The target is an HPr domain-containing protein from Cellvibrionales, and the sequence shown may be a single domain of it. The binder is a 123-residue nanobody.

Target sequence: MIKREVIIENKLGLHARAATKLARLASRYNSRAQVYKDDKSADVKSIISLLILEARCGTSLTFEFTGNDEEIVAMEVQRLVADKFGEDS

Starting nanobody: DVQLVESGGGLVQPGGSLRLSCAASGFTFSLYDVGWFRQAPGKEREFIGGISGSGGSIYYAVSVKGRFTISRDNSKNTLYLQMNSLRPEDTAVYYCAAQAASSKSGSGLPLYWGQGTLVTVSS

In silico complex, binder last:
Amino acid sequence: MIKREVIIENKLGLHARAATKLARLASRYNSRAQVYKDDKSADVKSIISLLILEARCGTSLTFEFTGNDEEIVAMEVQRLVADKFGEDS
Amino acid sequence: DVQLVESGGGLVQPGGSLRLSCAASGFTFSLYDVGWFRQAPGKEREFIGGISGSGGSIYYAVSVKGRFTISRDNSKNTLYLQMNSLRPEDTAVYYCAAQAASSKSGSGLPLYWGQGTLVTVSS
């Protein structure tokens, strides 16, 4: 199990397009992926669950990955968030 | 077969109210996160809010927060959208959507859609 803390840096936060990219990325891997925001959580592979989190710019999230490819998916997710989900701002 | 059927759309004046319903069948409703999307002509489909399977977490988009209320009745397999203080900008086809709250390894979770119900806000 790998835990990673990230901060949402894109201006629009975890909106529909960003949540779709995150869910699709996580879905390419076998590991279970869970994300936590305070007392709320979501399966990272579920677009609707991610949208319900309401993770705005500046929000701190904790990701947990468990599986045979947990190290790879953790690295890829951290990179996607750091890259602002491919958004200019 | 999974089915999501929206109802309650129609023509309403600015400032008016409508209540939309989404009747779900073919899956264990309480295990699914559900939400409302809308699509105005010429625009991308917009997520306007959702509610977790347990009902413990609810989200509203900024454009509707304070005016719209989402609820679910798991005993009736129904998702609701109460829309108040409607504006011409709320004119759209409204879709309900459902996705399982948890996944199995190796694949994404299918996202199911209803056929939509038209809401027109005009004088």

The target's site includes a helical stretch bearing hydrophobic I47, I48, L51 and I52 and polar S49. Around it lie loop residues Y29, N30, K45, S46 and E54, strand residues K40 and D43, and helix residues R17 and S27. All structures and binding outcomes here are computed predictions, with nothing measured in an assay. Each variant is made from, and compared with, the best design so far, called the baseline.

## S105G in CDR3

Q: Is S105G predicted to be affinity-enhancing, affinity-reducing or neutral?

A: Affinity-enhancing in the prediction, so it becomes the baseline. Serine grazes target N30 and K45, and glycine also brushes S31 and R32. Elsewhere, binder framework residue F37 gains packing against target L51. These faint loop contacts do not clearly explain the gain.

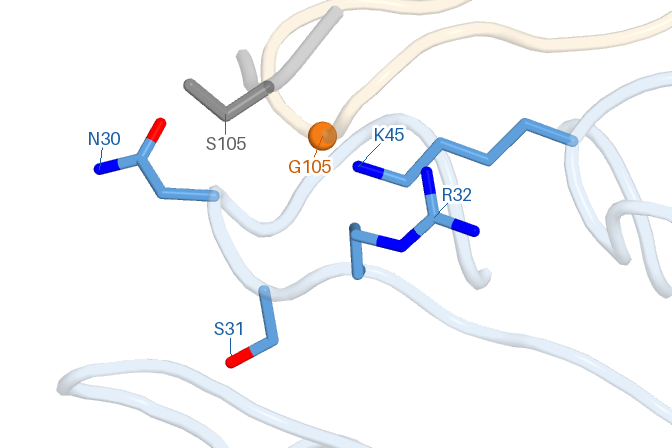
S105G, with the old side chain in gray, the new residue in orange, and target N30, S31, R32 and K45 in blue. These views use one predicted model apiece and draw its polar contacts as dashes; the text counts only contacts that most of the models share.

## A101Y in CDR3

Q: What is the call on A101Y: keep, cut or indifferent?

A: Cut; predicted binding worsens greatly. Alanine lightly touches target D43 and S49, while tyrosine skims only D43. Binder Q99 gains a hydrogen bond to target S46, but binder A100 loses its backbone bond there. Binder D33 also loses its hydrogen bond to target S49 and its packing against I52. The large ring probably unsettles its neighbors.

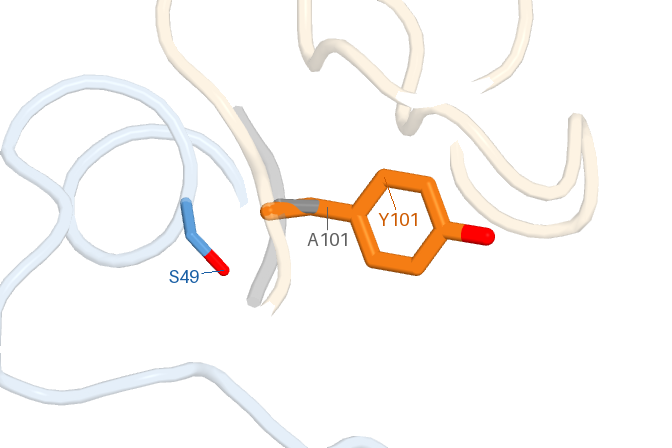
A101Y, shown with target S49.

## G105F in CDR3

Q: In the model, does G105F tighten or loosen the complex?

A: Neither; modelled binding is about the same, and glycine stays. The ring rests against target S31 and R32, which glycine only brushes. Binder L109 gains packing against target K45, while binder G106 loses its backbone hydrogen bond to that lysine. These changes may offset each other.

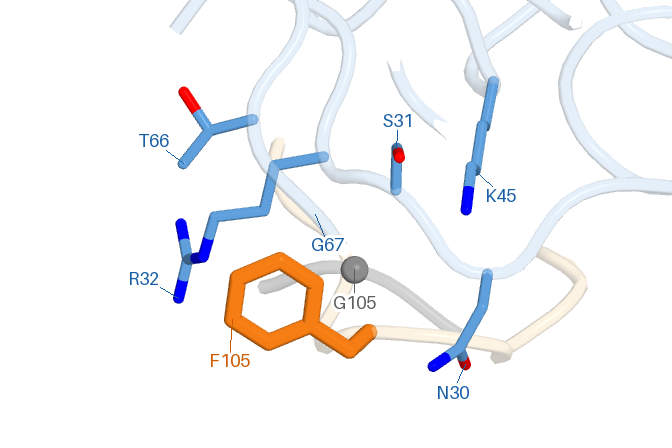
G105F among target N30, S31, R32, K45, T66 and G67.

## G106I in CDR3

Q: Is G106I a favorable edit for predicted binding?

A: No, it is predicted to be strongly unfavorable. The glycine backbone hydrogen-bonds to target K45 and the backbone of N30, whereas isoleucine makes no lasting contact. Binder A100 and S103 lose backbone bonds to target S46 and D43, respectively, and binder D33 loses packing against target S49. Glycine may permit a loop shape that a branched residue cannot adopt.

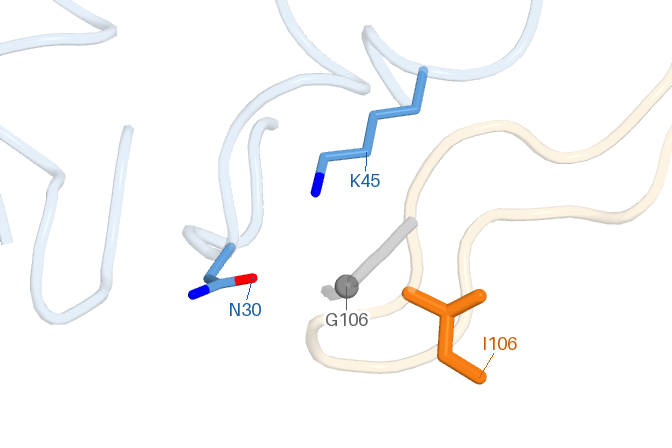
G106I, shown with target N30 and K45.

## Q99K in CDR3

Q: Is binding expected to get worse or better with Q99K?

A: Far worse, by the prediction. Glutamine lies against target S46, I47 and I48 and hydrogen-bonds to the backbone of both isoleucines. With lysine, the nanobody cannot be placed reliably on the target. An amide both accepts and donates hydrogen bonds, so lysine, a charged donor, is probably a poor match for this backbone.

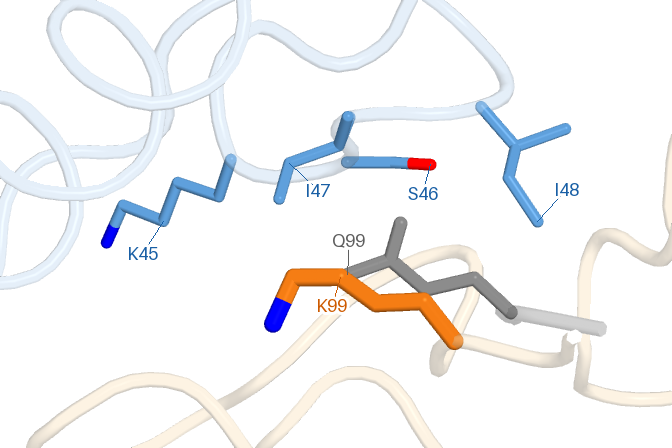
Q99K beside target K45, S46, I47 and I48.

## K104S in CDR3

Q: Does K104S weaken or strengthen the modelled association?

A: It does neither appreciably, so lysine stays. Lysine only skims target R32 and D43, and serine has no stable contact. Binder L109 picks up packing against target D43 and K45. The positive charge at binder position 104 appears to contribute little.

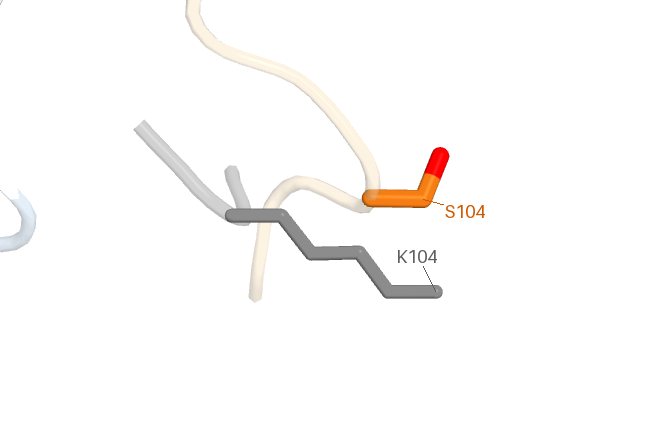
K104S, with the old binder laid onto the new pose and no target residue near enough to draw.

## I51Q in CDR2

Q: How does the model class I51Q: affinity-enhancing, affinity-reducing or neutral?

A: It is predicted to be affinity-reducing. Both residues make only glancing contact with target I52. Binder D33 trades packing against target S49 and I52 for a hydrogen bond to S46. Binder A100 loses its backbone bond to target S46, and binder F47 gains contact with target I52. Isoleucine may help indirectly, by supporting the shape of the binding face.

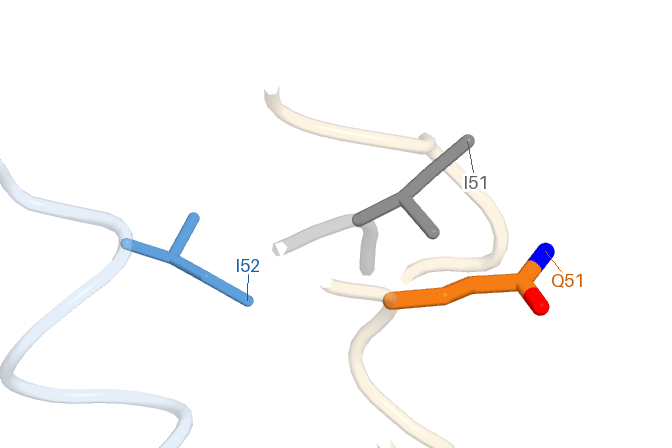
I51Q, shown with target I52.

## I51F in CDR2

Q: Keep, cut or indifferent: which suits I51F?

A: Cut; computed binding is much worse. The ring adds only a faint touch on target I48. Binder D33 and F47 change partners as they do with I51Q, and a hydrogen bond from binder Q99 moves from the backbone of target I48 to that of K45. Since both a polar and an aromatic replacement do worse, isoleucine's shape probably matters beyond its hydrophobicity.

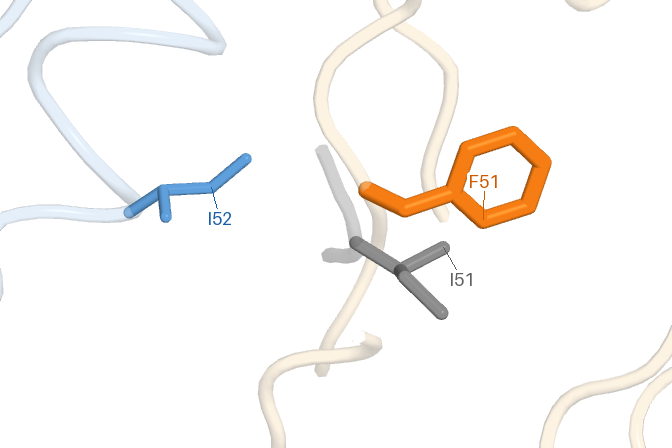
I51F, shown with target I52.

## G50L in CDR2

Q: Does G50L tighten or loosen the computed complex?

A: It loosens the computed complex greatly. Glycine sits just within reach of target I52, and the leucine variant has no dependable binding arrangement. The lack of a side chain probably leaves room for the target helix.

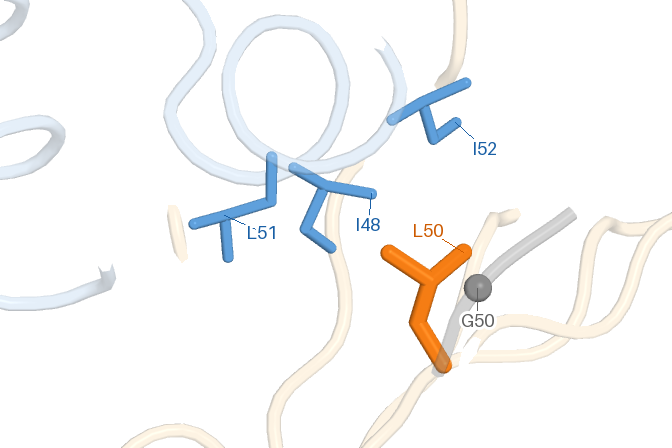
G50L with target I48, L51 and I52.

## L109N in CDR3

Q: Would you call L109N favorable for binding?

A: It is predicted to be neutral, and the baseline stands. Leucine packs against target S46, while asparagine leans on target K45. Binder Q99 gains a hydrogen bond to target S46 as binder A100 loses its own, which may be a roughly even exchange.

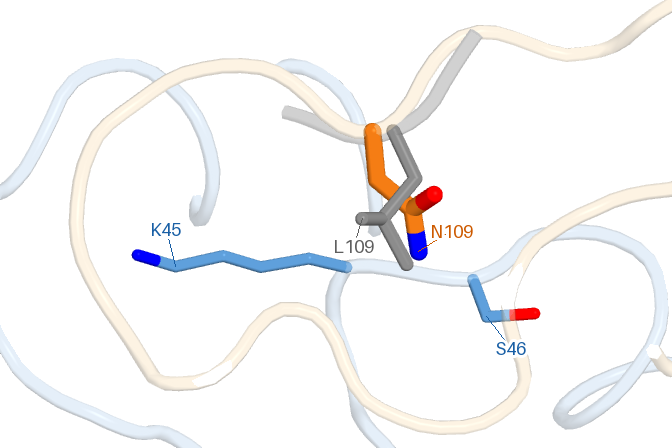
L109N beside target K45 and S46.

## A100Q in CDR3

Q: Does predicted binding get worse or better with A100Q?

A: Most likely neither, so alanine stays. Both residues hydrogen-bond to target S46 through their backbone, which plausibly explains why the longer side chain makes little difference.

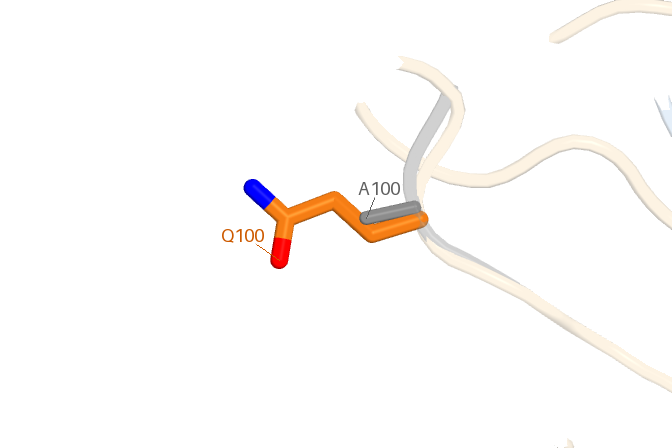
A100Q, with no target residue close enough to draw.

## D33I in CDR1

Q: Does D33I weaken or strengthen the association?

A: It sharply weakens the predicted association. Aspartate contacts target I48, S49 and I52 and hydrogen-bonds to S49. Isoleucine loses that bond and the I52 contact. Binder Q99 leaves target I47 and bonds to S46, binder A100 loses its bond to target S46, and binder F47 gains packing against target I48. Despite its hydrophobic surroundings, target S49 seems to need a polar partner.

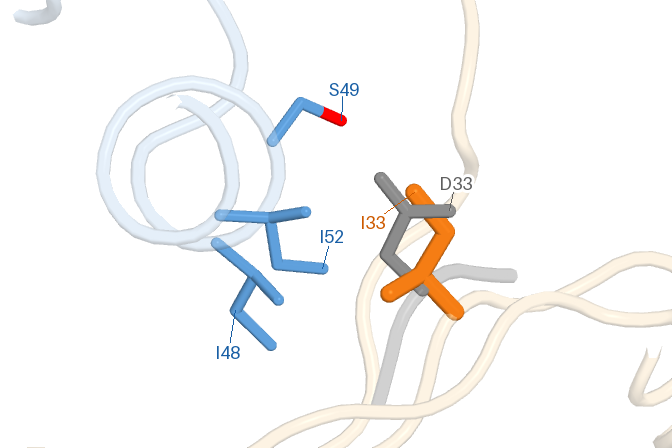
D33I with target I48, S49 and I52.

## G50Y in CDR2

Q: Is G50Y expected to enhance affinity, reduce it or leave it alone?

A: It is expected to reduce it greatly. Where glycine just meets target I52, tyrosine leaves the nanobody without a reliable placement. As with leucine, crowding against the helix is the likely cause.

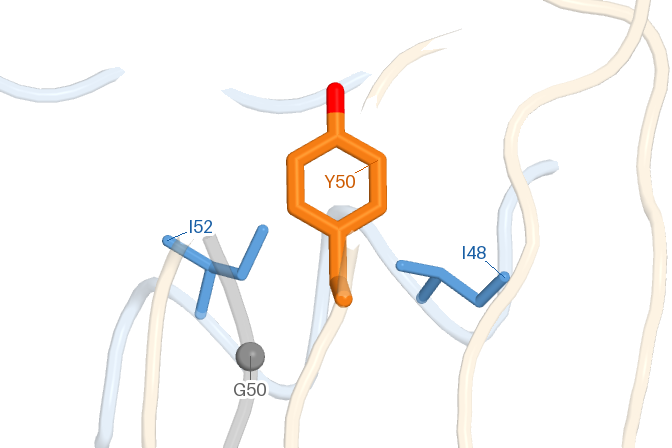
G50Y with target I48 and I52.

## L109S in CDR3

Q: What is the call on L109S: keep, cut or indifferent?

A: Keep; predicted binding improves, and the baseline becomes S105G/L109S. Serine gives up leucine's packing against target S46 and makes no persistent contact, while binder F37 gains packing against target I48. A small residue may let the helix settle against the framework, a benefit not seen with the larger asparagine.

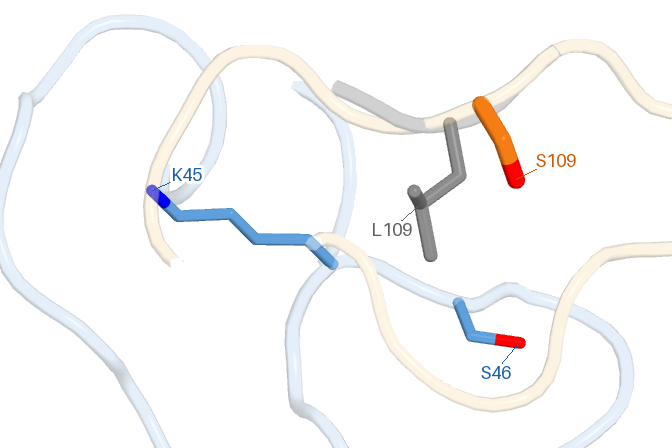
L109S, shown with target K45 and S46.

## G106W in CDR3

Q: In the model, is the complex tighter or looser with G106W?

A: Far looser in the model. Glycine's backbone hydrogen-bonds to target K45, but no trustworthy arrangement emerges with tryptophan. Together with G106I, this suggests that the loop needs glycine's small size or flexibility here.

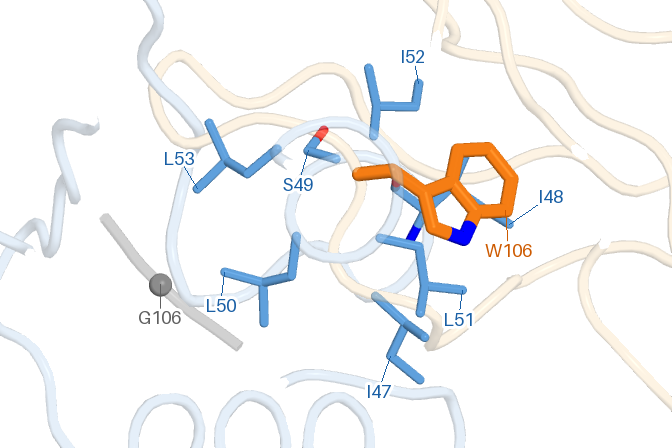
The G106W variant laid onto the earlier design's pose, with target I47 through L53.

## D33N in CDR1

Q: Could D33N be called favorable for binding?

A: No, it is predicted to be unfavorable. Asparagine retains the packing against target I48 and I52 and the hydrogen bond to S49. Binder F37 loses its packing against target I48, while binder Q99 gains a bond to target S46. A neutral amide may be a weaker hydrogen-bond acceptor than aspartate's carboxylate, yet still offer what isoleucine cannot.

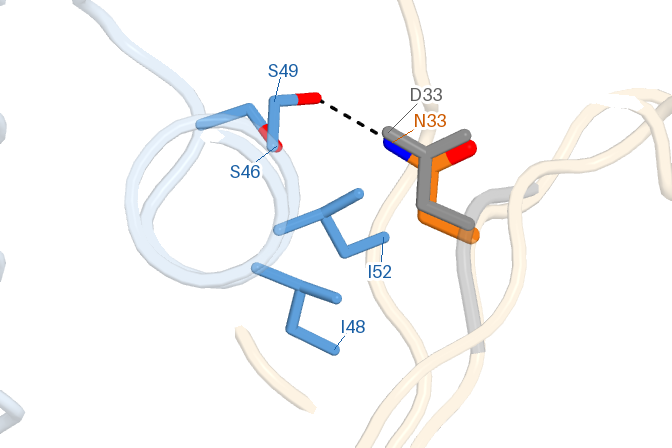
D33N among target S46, I48, S49 and I52.

## G105S in CDR3

Q: Is binding expected to be worse or better with G105S?

A: Most likely neither in the prediction, so glycine stays. Restoring serine removes light contacts with target N30, R32 and K45. Glycine's earlier advantage does not show with L109S present. It may depend on the rest of the loop, though the contacts do not settle this.

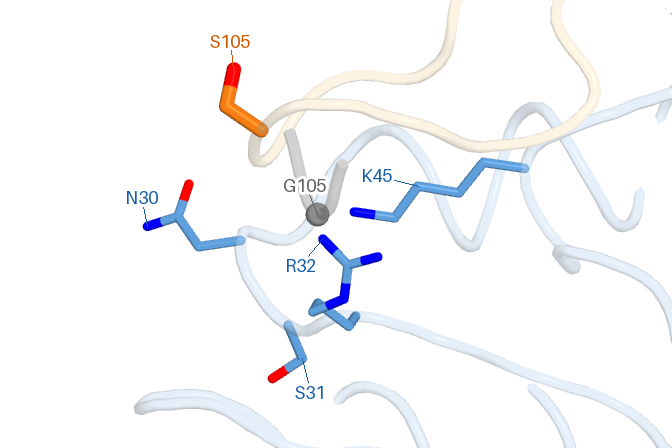
G105S with target N30, S31, R32 and K45.

## Y59M in CDR2

Q: Does Y59M weaken or strengthen the association?

A: It strengthens the predicted association and joins the baseline. Tyrosine and methionine both lie against target I52 and E54, so the contacts alone do not explain the gain. Flexible methionine may fit this surface better than a rigid ring.

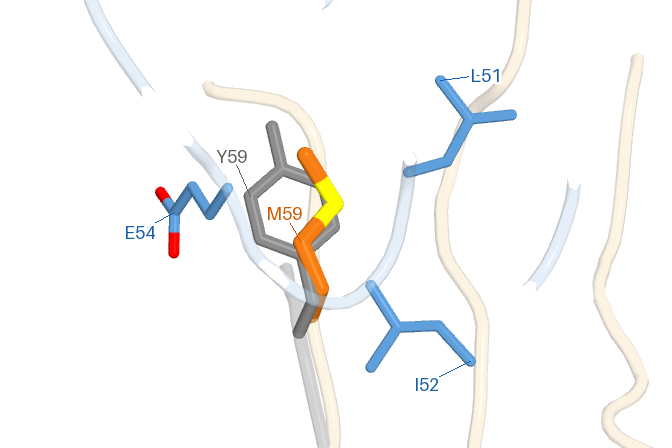
Y59M beside target L51, I52 and E54.

## What the target wants

The best design is S105G/L109S/Y59M. It is predicted to bind far better than the start, and its interface is modelled with confidence.

Final nanobody: DVQLVESGGGLVQPGGSLRLSCAASGFTFSLYDVGWFRQAPGKEREFIGGISGSGGSIMYAVSVKGRFTISRDNSKNTLYLQMNSLRPEDTAVYYCAAQAASSKGGSGSPLYWGQGTLVTVSS

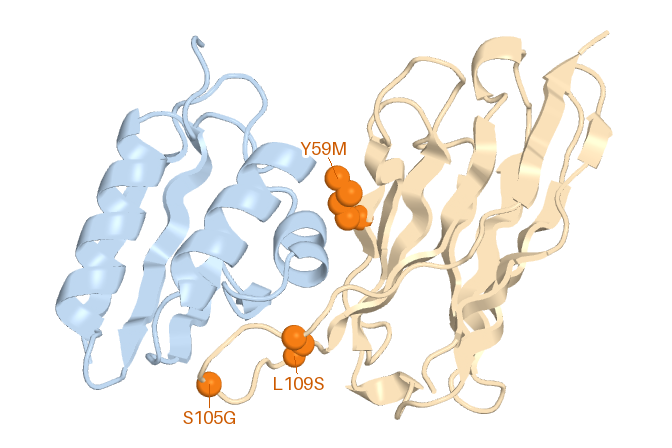
The whole final complex, with the target in pale blue, the binder in pale orange and the side chains that differ from the start as orange spheres.

The predictions favor hydrophobic cover for target I48, L51 and I52, supplied by binder F37, F47, M59 and L111, with methionine preferred over tyrosine at 59. Beside this patch they favor specific polar side chains: binder D33 to bond with target S49, and binder Q99 to bond with the backbone of target I47 and I48.

Around the edge, the backbones of binder A100, S103, G106 and G108 bond to target S46, D43, K45 and S27, respectively. The side chain of binder S103 also bonds to target D43, and binder E44 forms a salt bridge with target R17, although no variant tests either position.

On the binder, the predictions favor glycine at 50 and 106, isoleucine at 51, alanine at 101 and serine at 109, with more latitude at 100, 104 and 105. They argue against bulky side chains at 50, 101 and 106, lysine at 99, glutamine or phenylalanine at 51, and giving up the carboxylate at 33.